The starting design was an 81-residue minibinder, built largely of β-strands, that could not be placed with confidence anywhere on its target, a putative restriction endonuclease domain-containing protein from Myxococcota. All structures and binding effects described here were computed, not measured.

Target sequence: MRALLRLPHRATYADYLAAEQGSEQRHEFLDGVIVSMAGGSDEHNAIGGRLGGLLFARLAGTCRYFTPDQRFWIPATGRGRYSDGSIICGRPEHPPHDGQATTNPVVVLEVLSPSREGDDEGDKRSDFQSQESLRAYVVIAQDQRLVRVYRRDERGDWLREAAVYRDGDAFELPTLTATLAVADIYEGILDAEGRSLLQRAP

Starting binder sequence: GLELLSYKITDEYLLVNVRYGDREILFIFPRSYLAKVMGVDSIDDFDSSVRPNPDNPEDIIVYQRRRSTGDEYDIFINALR

Each mutant was made from the best design up to that point, called the template, and was compared with it. Mutations always refer to the binder.

## Mutant 1: I28R

When the binder underwent I28R, its complex with the target was predicted to form less readily. The mutation replaced a branched hydrocarbon in the third strand with a long, positively charged side chain. Neither design had a reliable placement, so no particular contact could be blamed. The starting design remained the template.

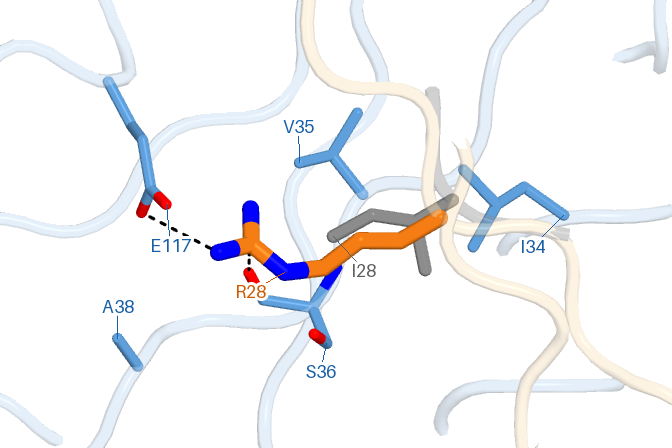
I28R near target I34, V35, S36, A38 and E117, with the old binder laid onto the new pose, the old side chain in gray, the new one in orange and target residues in blue. The close-ups each come from a single predicted structure, whose polar contacts are dashed; the discussion ignores those that don't recur across predictions.

## Mutant 2: I25R/D71N/D74L

Swapping in I25R/D71N/D74L gave a weaker predicted binder. The third strand gained an arginine and the sixth lost two carboxylates, making the protein more positive. Its position on the target was still uncertain, and the three effects could not be separated. None of the mutations was kept.

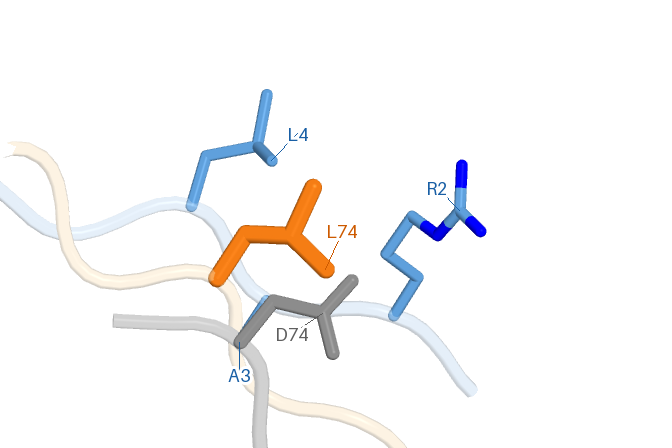
D74L with target R2, A3 and L4.

## Mutant 3: I25A/L26Y/I77V

As a result of I25A/L26Y/I77V, computed affinity decreased. Isoleucines in the third and sixth strands were shortened, while a third-strand leucine became a bulkier aromatic residue. Poorer hydrophobic packing was a possible cause, but there was no dependable model of the complex to confirm it. The template was unchanged.

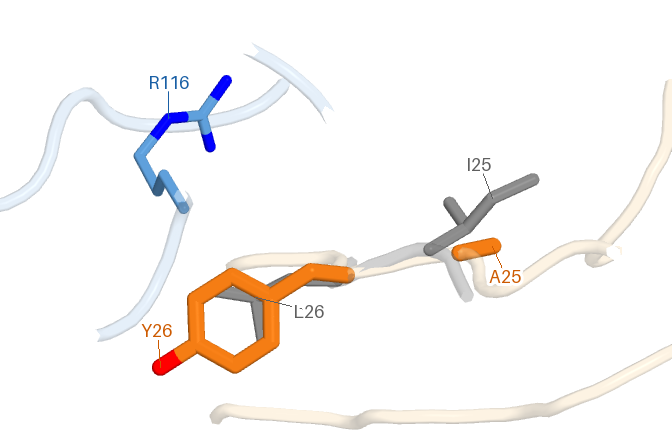
L26Y and I25A with target R116, the old binder laid onto the new pose.

## Mutant 4: I28H/F29T/E72W

The I28H/F29T/E72W mutant was expected to bind about as strongly as the template. Two neighbors in the third strand became polar, and an acid in the sixth became a large aromatic residue. A tie between two designs with no settled binding mode said little about these positions, and the mutant was set aside.

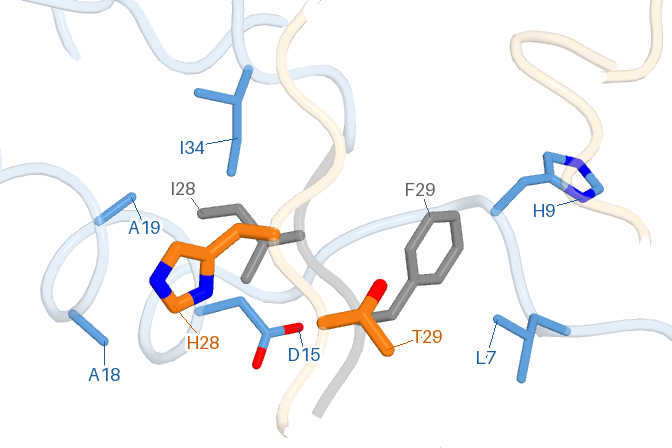
I28H and F29T with target L7, H9, D15, A18, A19 and I34.

## Mutant 5: P30I/Y63F/D71P

With P30I/Y63F/D71P, the modelled complex formed less readily. The third strand lost a proline, the fifth lost a hydroxyl, and the sixth gained a proline, which lacks the backbone NH used in strand pairing. The binding geometry remained too uncertain to explain the decline, and the starting design stayed in place.

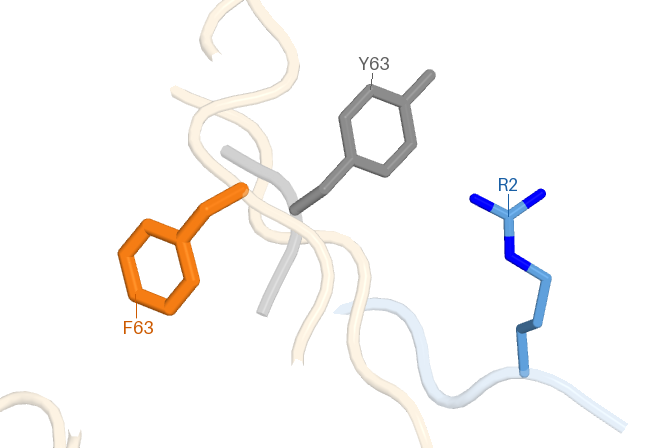
Y63F with target R2.

## Mutant 6: Y33E

Swapping in Y33E produced a far stronger predicted binder, and the first with a well-defined position on the target. Yet the new glutamate, in the binder's first helix, only grazed target L7, too little to explain so large a gain. The tyrosine ring may have obstructed this arrangement or favored competing ones. The mutant became the template.

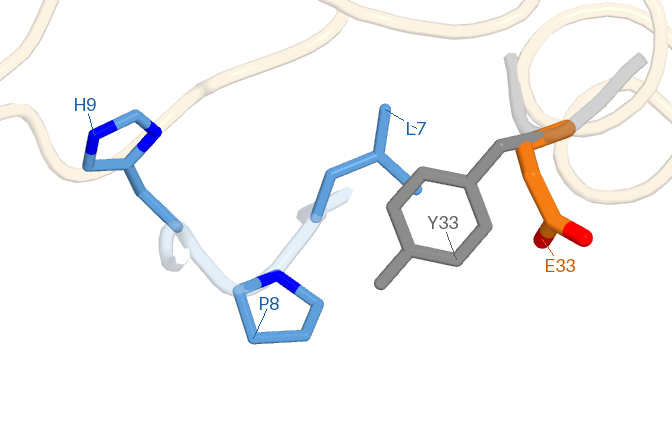
Y33E with target L7, P8 and H9.

## Mutant 7: Y20A/F27K/N78D

Following Y20A/F27K/N78D, predicted affinity increased. Binder position 20, in the second strand, made no consistent target contact in either form. In the third strand, F27 had rested against target H9, which K27 only brushed. In the sixth, N78 had lightly touched the same histidine, whereas D78 lay just within reach of target R6. Binder V37 lost its packing on target L5 and L7, and binder I75 lost its own on L7.

An acid near an arginine could have helped, but the contacts did not account for the gain, and no mutation could be credited alone. All three were carried forward.

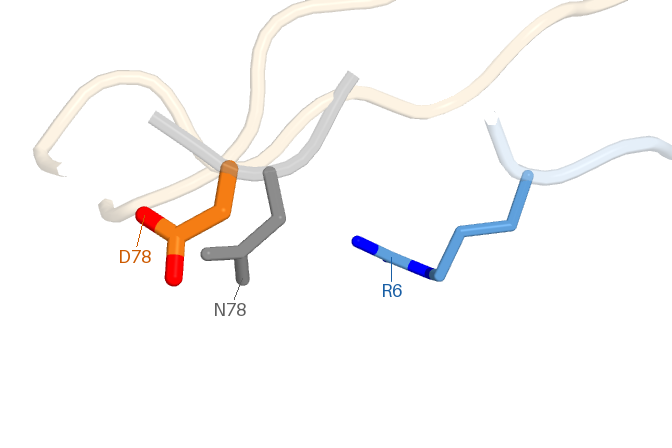
N78D with target R6.

## Mutant 8: I75V

The I75V mutant was predicted to bind less strongly. In the sixth strand, isoleucine had packed against target L5, while valine met both L5 and L7. Binder V37 and F76 gained contacts with target L7 and R6, respectively, and binder R51 no longer sat close to the like charge of target R2. These apparently helpful shifts left the loss unexplained, although the missing carbon may have loosened the local fit. Isoleucine was retained.

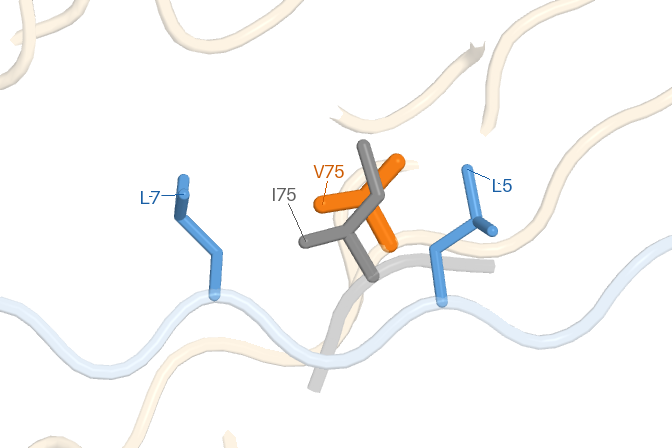
I75V with target L5 and L7.

## Mutant 9: F29I

Once the binder underwent F29I, the complex was expected to form more readily. The third-strand phenylalanine had lain against target L7 and H9, both of which the isoleucine scarcely reached. Nearby residues took over: binder P30 packed against H9, and binder E33 leaned on L7 and hydrogen-bonded to H9, although binder M38 parted from target L5. Removing the ring plausibly let this stretch of the binder settle closer. The mutation joined the template.

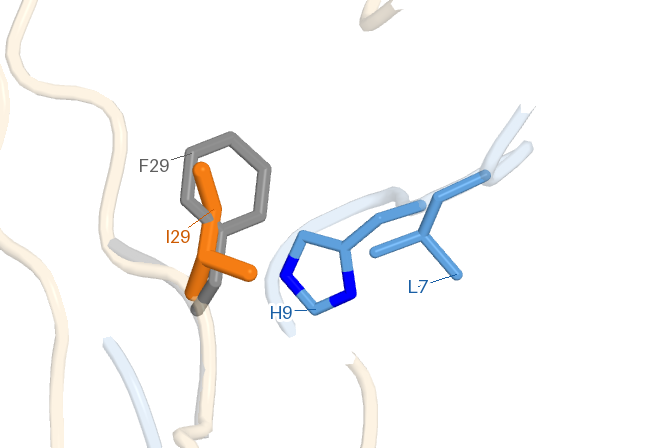
F29I with target L7 and H9.

## Mutant 10: D74H

With D74H swapped in, the modelled binder bound much like the template. The sixth-strand aspartate had formed a salt bridge with target R2. Histidine gave this up but kept the backbone hydrogen bonds to target A3 and L5 and the packing against L4, while binder V37 gained contact with target L7. Strand pairing thus seemed to matter more here than the charge. The template kept D74.

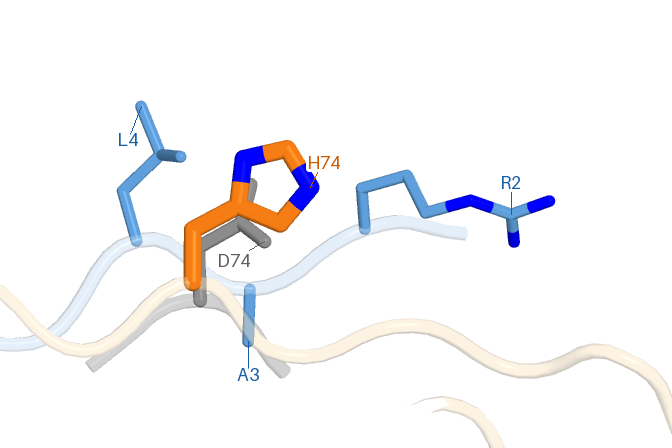
D74H with target R2, A3 and L4.

## Mutant 11: L26F/P30V/D59E

As a result of L26F/P30V/D59E, computed affinity fell sharply. In the third strand, F26 preserved the leucine's packing against target H27 and I34 and its backbone bond to I34, and also reached target A19. V30 only skimmed target H9, where the proline had packed. In the fifth strand, E59 maintained the salt bridge to target R6.

Some packing was gained on target R2, L5 and L7, but binder Y13 left target A18, binder E33 lost its hydrogen bond to target H9, and binder E72 lost its backbone bond to target M1. Such scattered changes suggested a shift across the interface, though not which mutation caused it. All three were discarded.

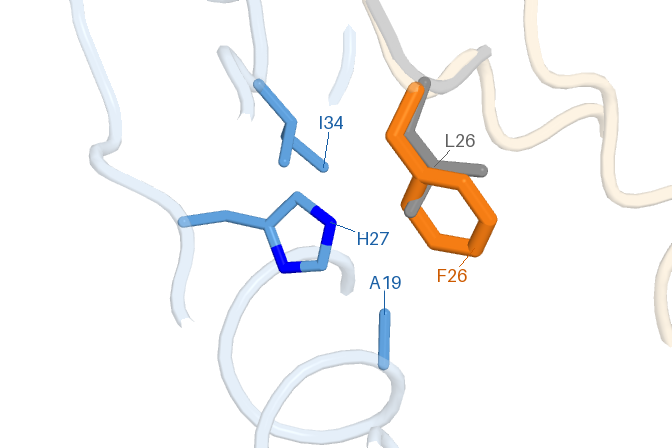
L26F with target A19, H27 and I34.

## Mutant 12: Y73L

The Y73L mutant was expected to bind less strongly. The sixth-strand tyrosine had covered target A3, and leucine touched both A3 and L5. Binder V37 and D74 also added packing, on target L7 and R2, respectively. However, the hydrogen bonds from binder E33 to target H9 and from binder E72 to target M1 again disappeared, and may have been worth more than the new contacts. Tyrosine stayed.

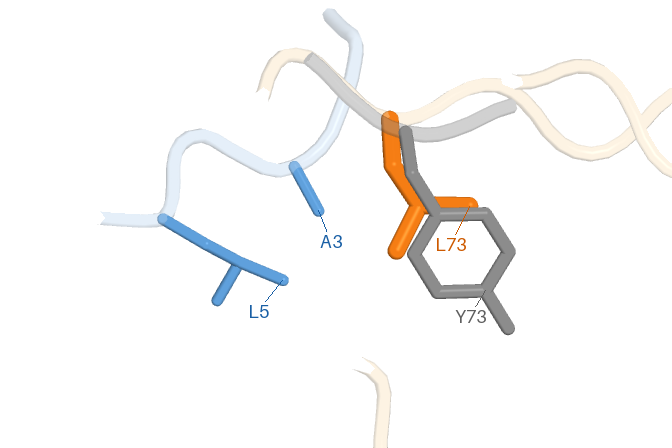
Y73L with target A3 and L5.

## Mutant 13: L15F/I28A

After L15F/I28A, the complex was predicted to form more readily. In the binder's second strand, L15 had made no lasting target contact, whereas F15 reached A19 on a target helix. In the third strand, A28 gave up the isoleucine's packing against target D15 and A19 but kept its backbone hydrogen bond to target H9. Binder Y13 now packed against target D15 and hydrogen-bonded to it.

Moving bulk from one strand to the next may have fitted the helix better, though neither mutation was tested alone. Both entered the template.

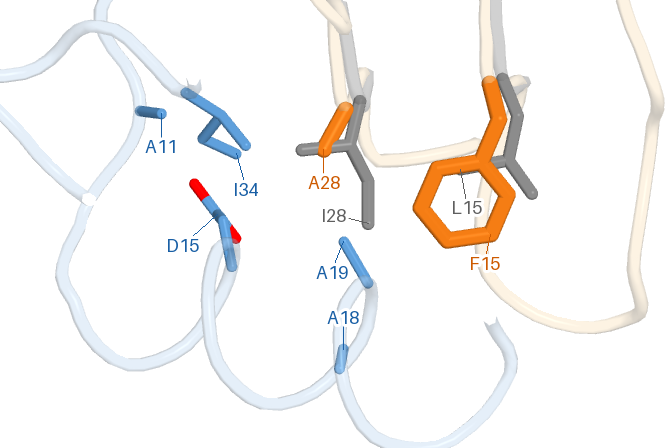
I28A and L15F with target A11, D15, A18, A19 and I34.

## Mutant 14: L80I

Swapping in L80I left predicted binding about level with the template. Either side chain at this loop position made only glancing contact with target V33, consistent with a conservative exchange at the rim of the interface. New packing of binder R23 on target V35 and binder D74 on target L4 brought no evident benefit. Leucine was kept.

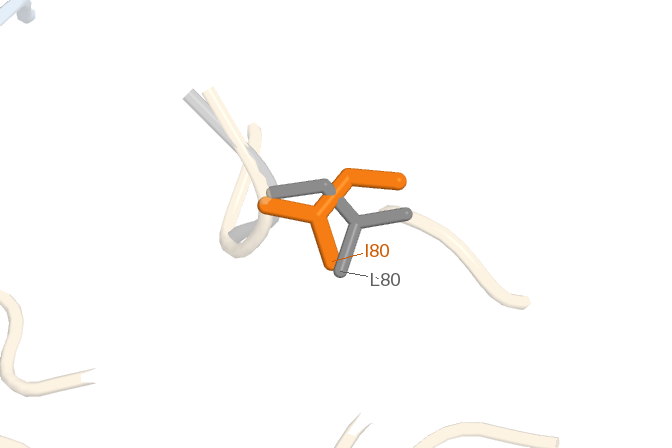
L80I, with no target residue close enough to be drawn.

## Mutant 15: F76Y

With F76Y, computed affinity held. Both rings, on the sixth strand, lay against target L4 and R6, and the backbone bonds to target L5 and L7 persisted. Binder Y63 and D74 gained packing around target R2 and L4, while binder residues 71 to 73 lost contacts with target M1. The added hydroxyl appeared to be tolerated, but it was not carried forward.

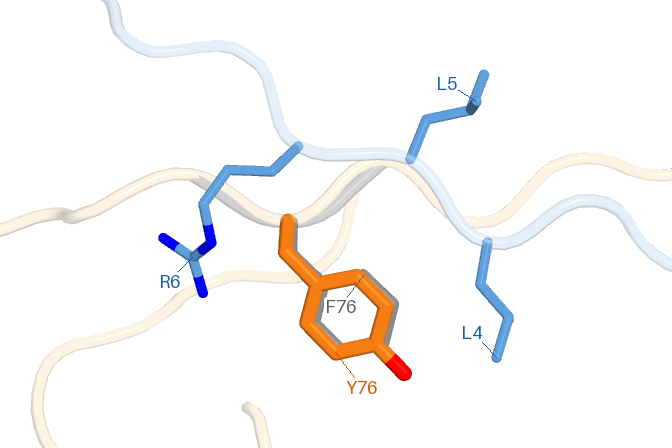
F76Y with target L4, L5 and R6.

## What the target wanted from a binder

The best design was mutant 13, which carried L15F/Y20A/F27K/I28A/F29I/Y33E/N78D. It was predicted to bind far better than the starting design, through a confidently modelled interface.

Final binder sequence: GLELLSYKITDEYLFVNVRAGDREILKAIPRSELAKVMGVDSIDDFDSSVRPNPDNPEDIIVYQRRRSTGDEYDIFIDALR

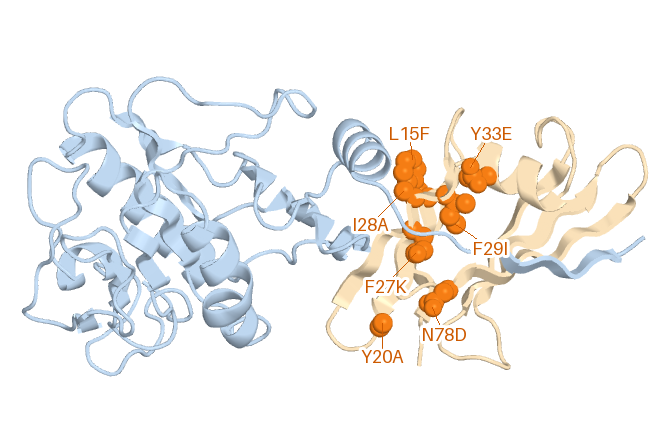
The whole final complex, with the target in pale blue, the binder in pale orange and the side chains that differ from the start as orange spheres.

The predictions favored a binder that paired its backbone with two target strands. Binder E72, D74 and F76 hydrogen-bonded along the target segment from M1 to L7, while binder E24 and L26 paired with target S36 and I34. Hydrophobic side chains covered the first segment, with tyrosine preferred to leucine at binder position 73, isoleucine to valine at 75, and either phenylalanine or tyrosine accepted at 76. Acids at binder positions 59, 72 and 74 met target R6 and R2, although the salt bridge from 74 appeared dispensable.

Around target L7 and H9, the predictions favored less bulk: glutamate over tyrosine at binder position 33, above all, and isoleucine over phenylalanine at 29. Against the target helix bearing D15, A18 and A19, they favored aromatic residues at binder positions 13 and 15 combined with alanine at 28. They argued against large rings at 29 and 33, the L26F/P30V/D59E combination and, at least in the starting design, arginine at 28. Extra packing was no guarantee of better predicted binding, particularly when hydrogen bonds to target H9 and M1 were lost along with it.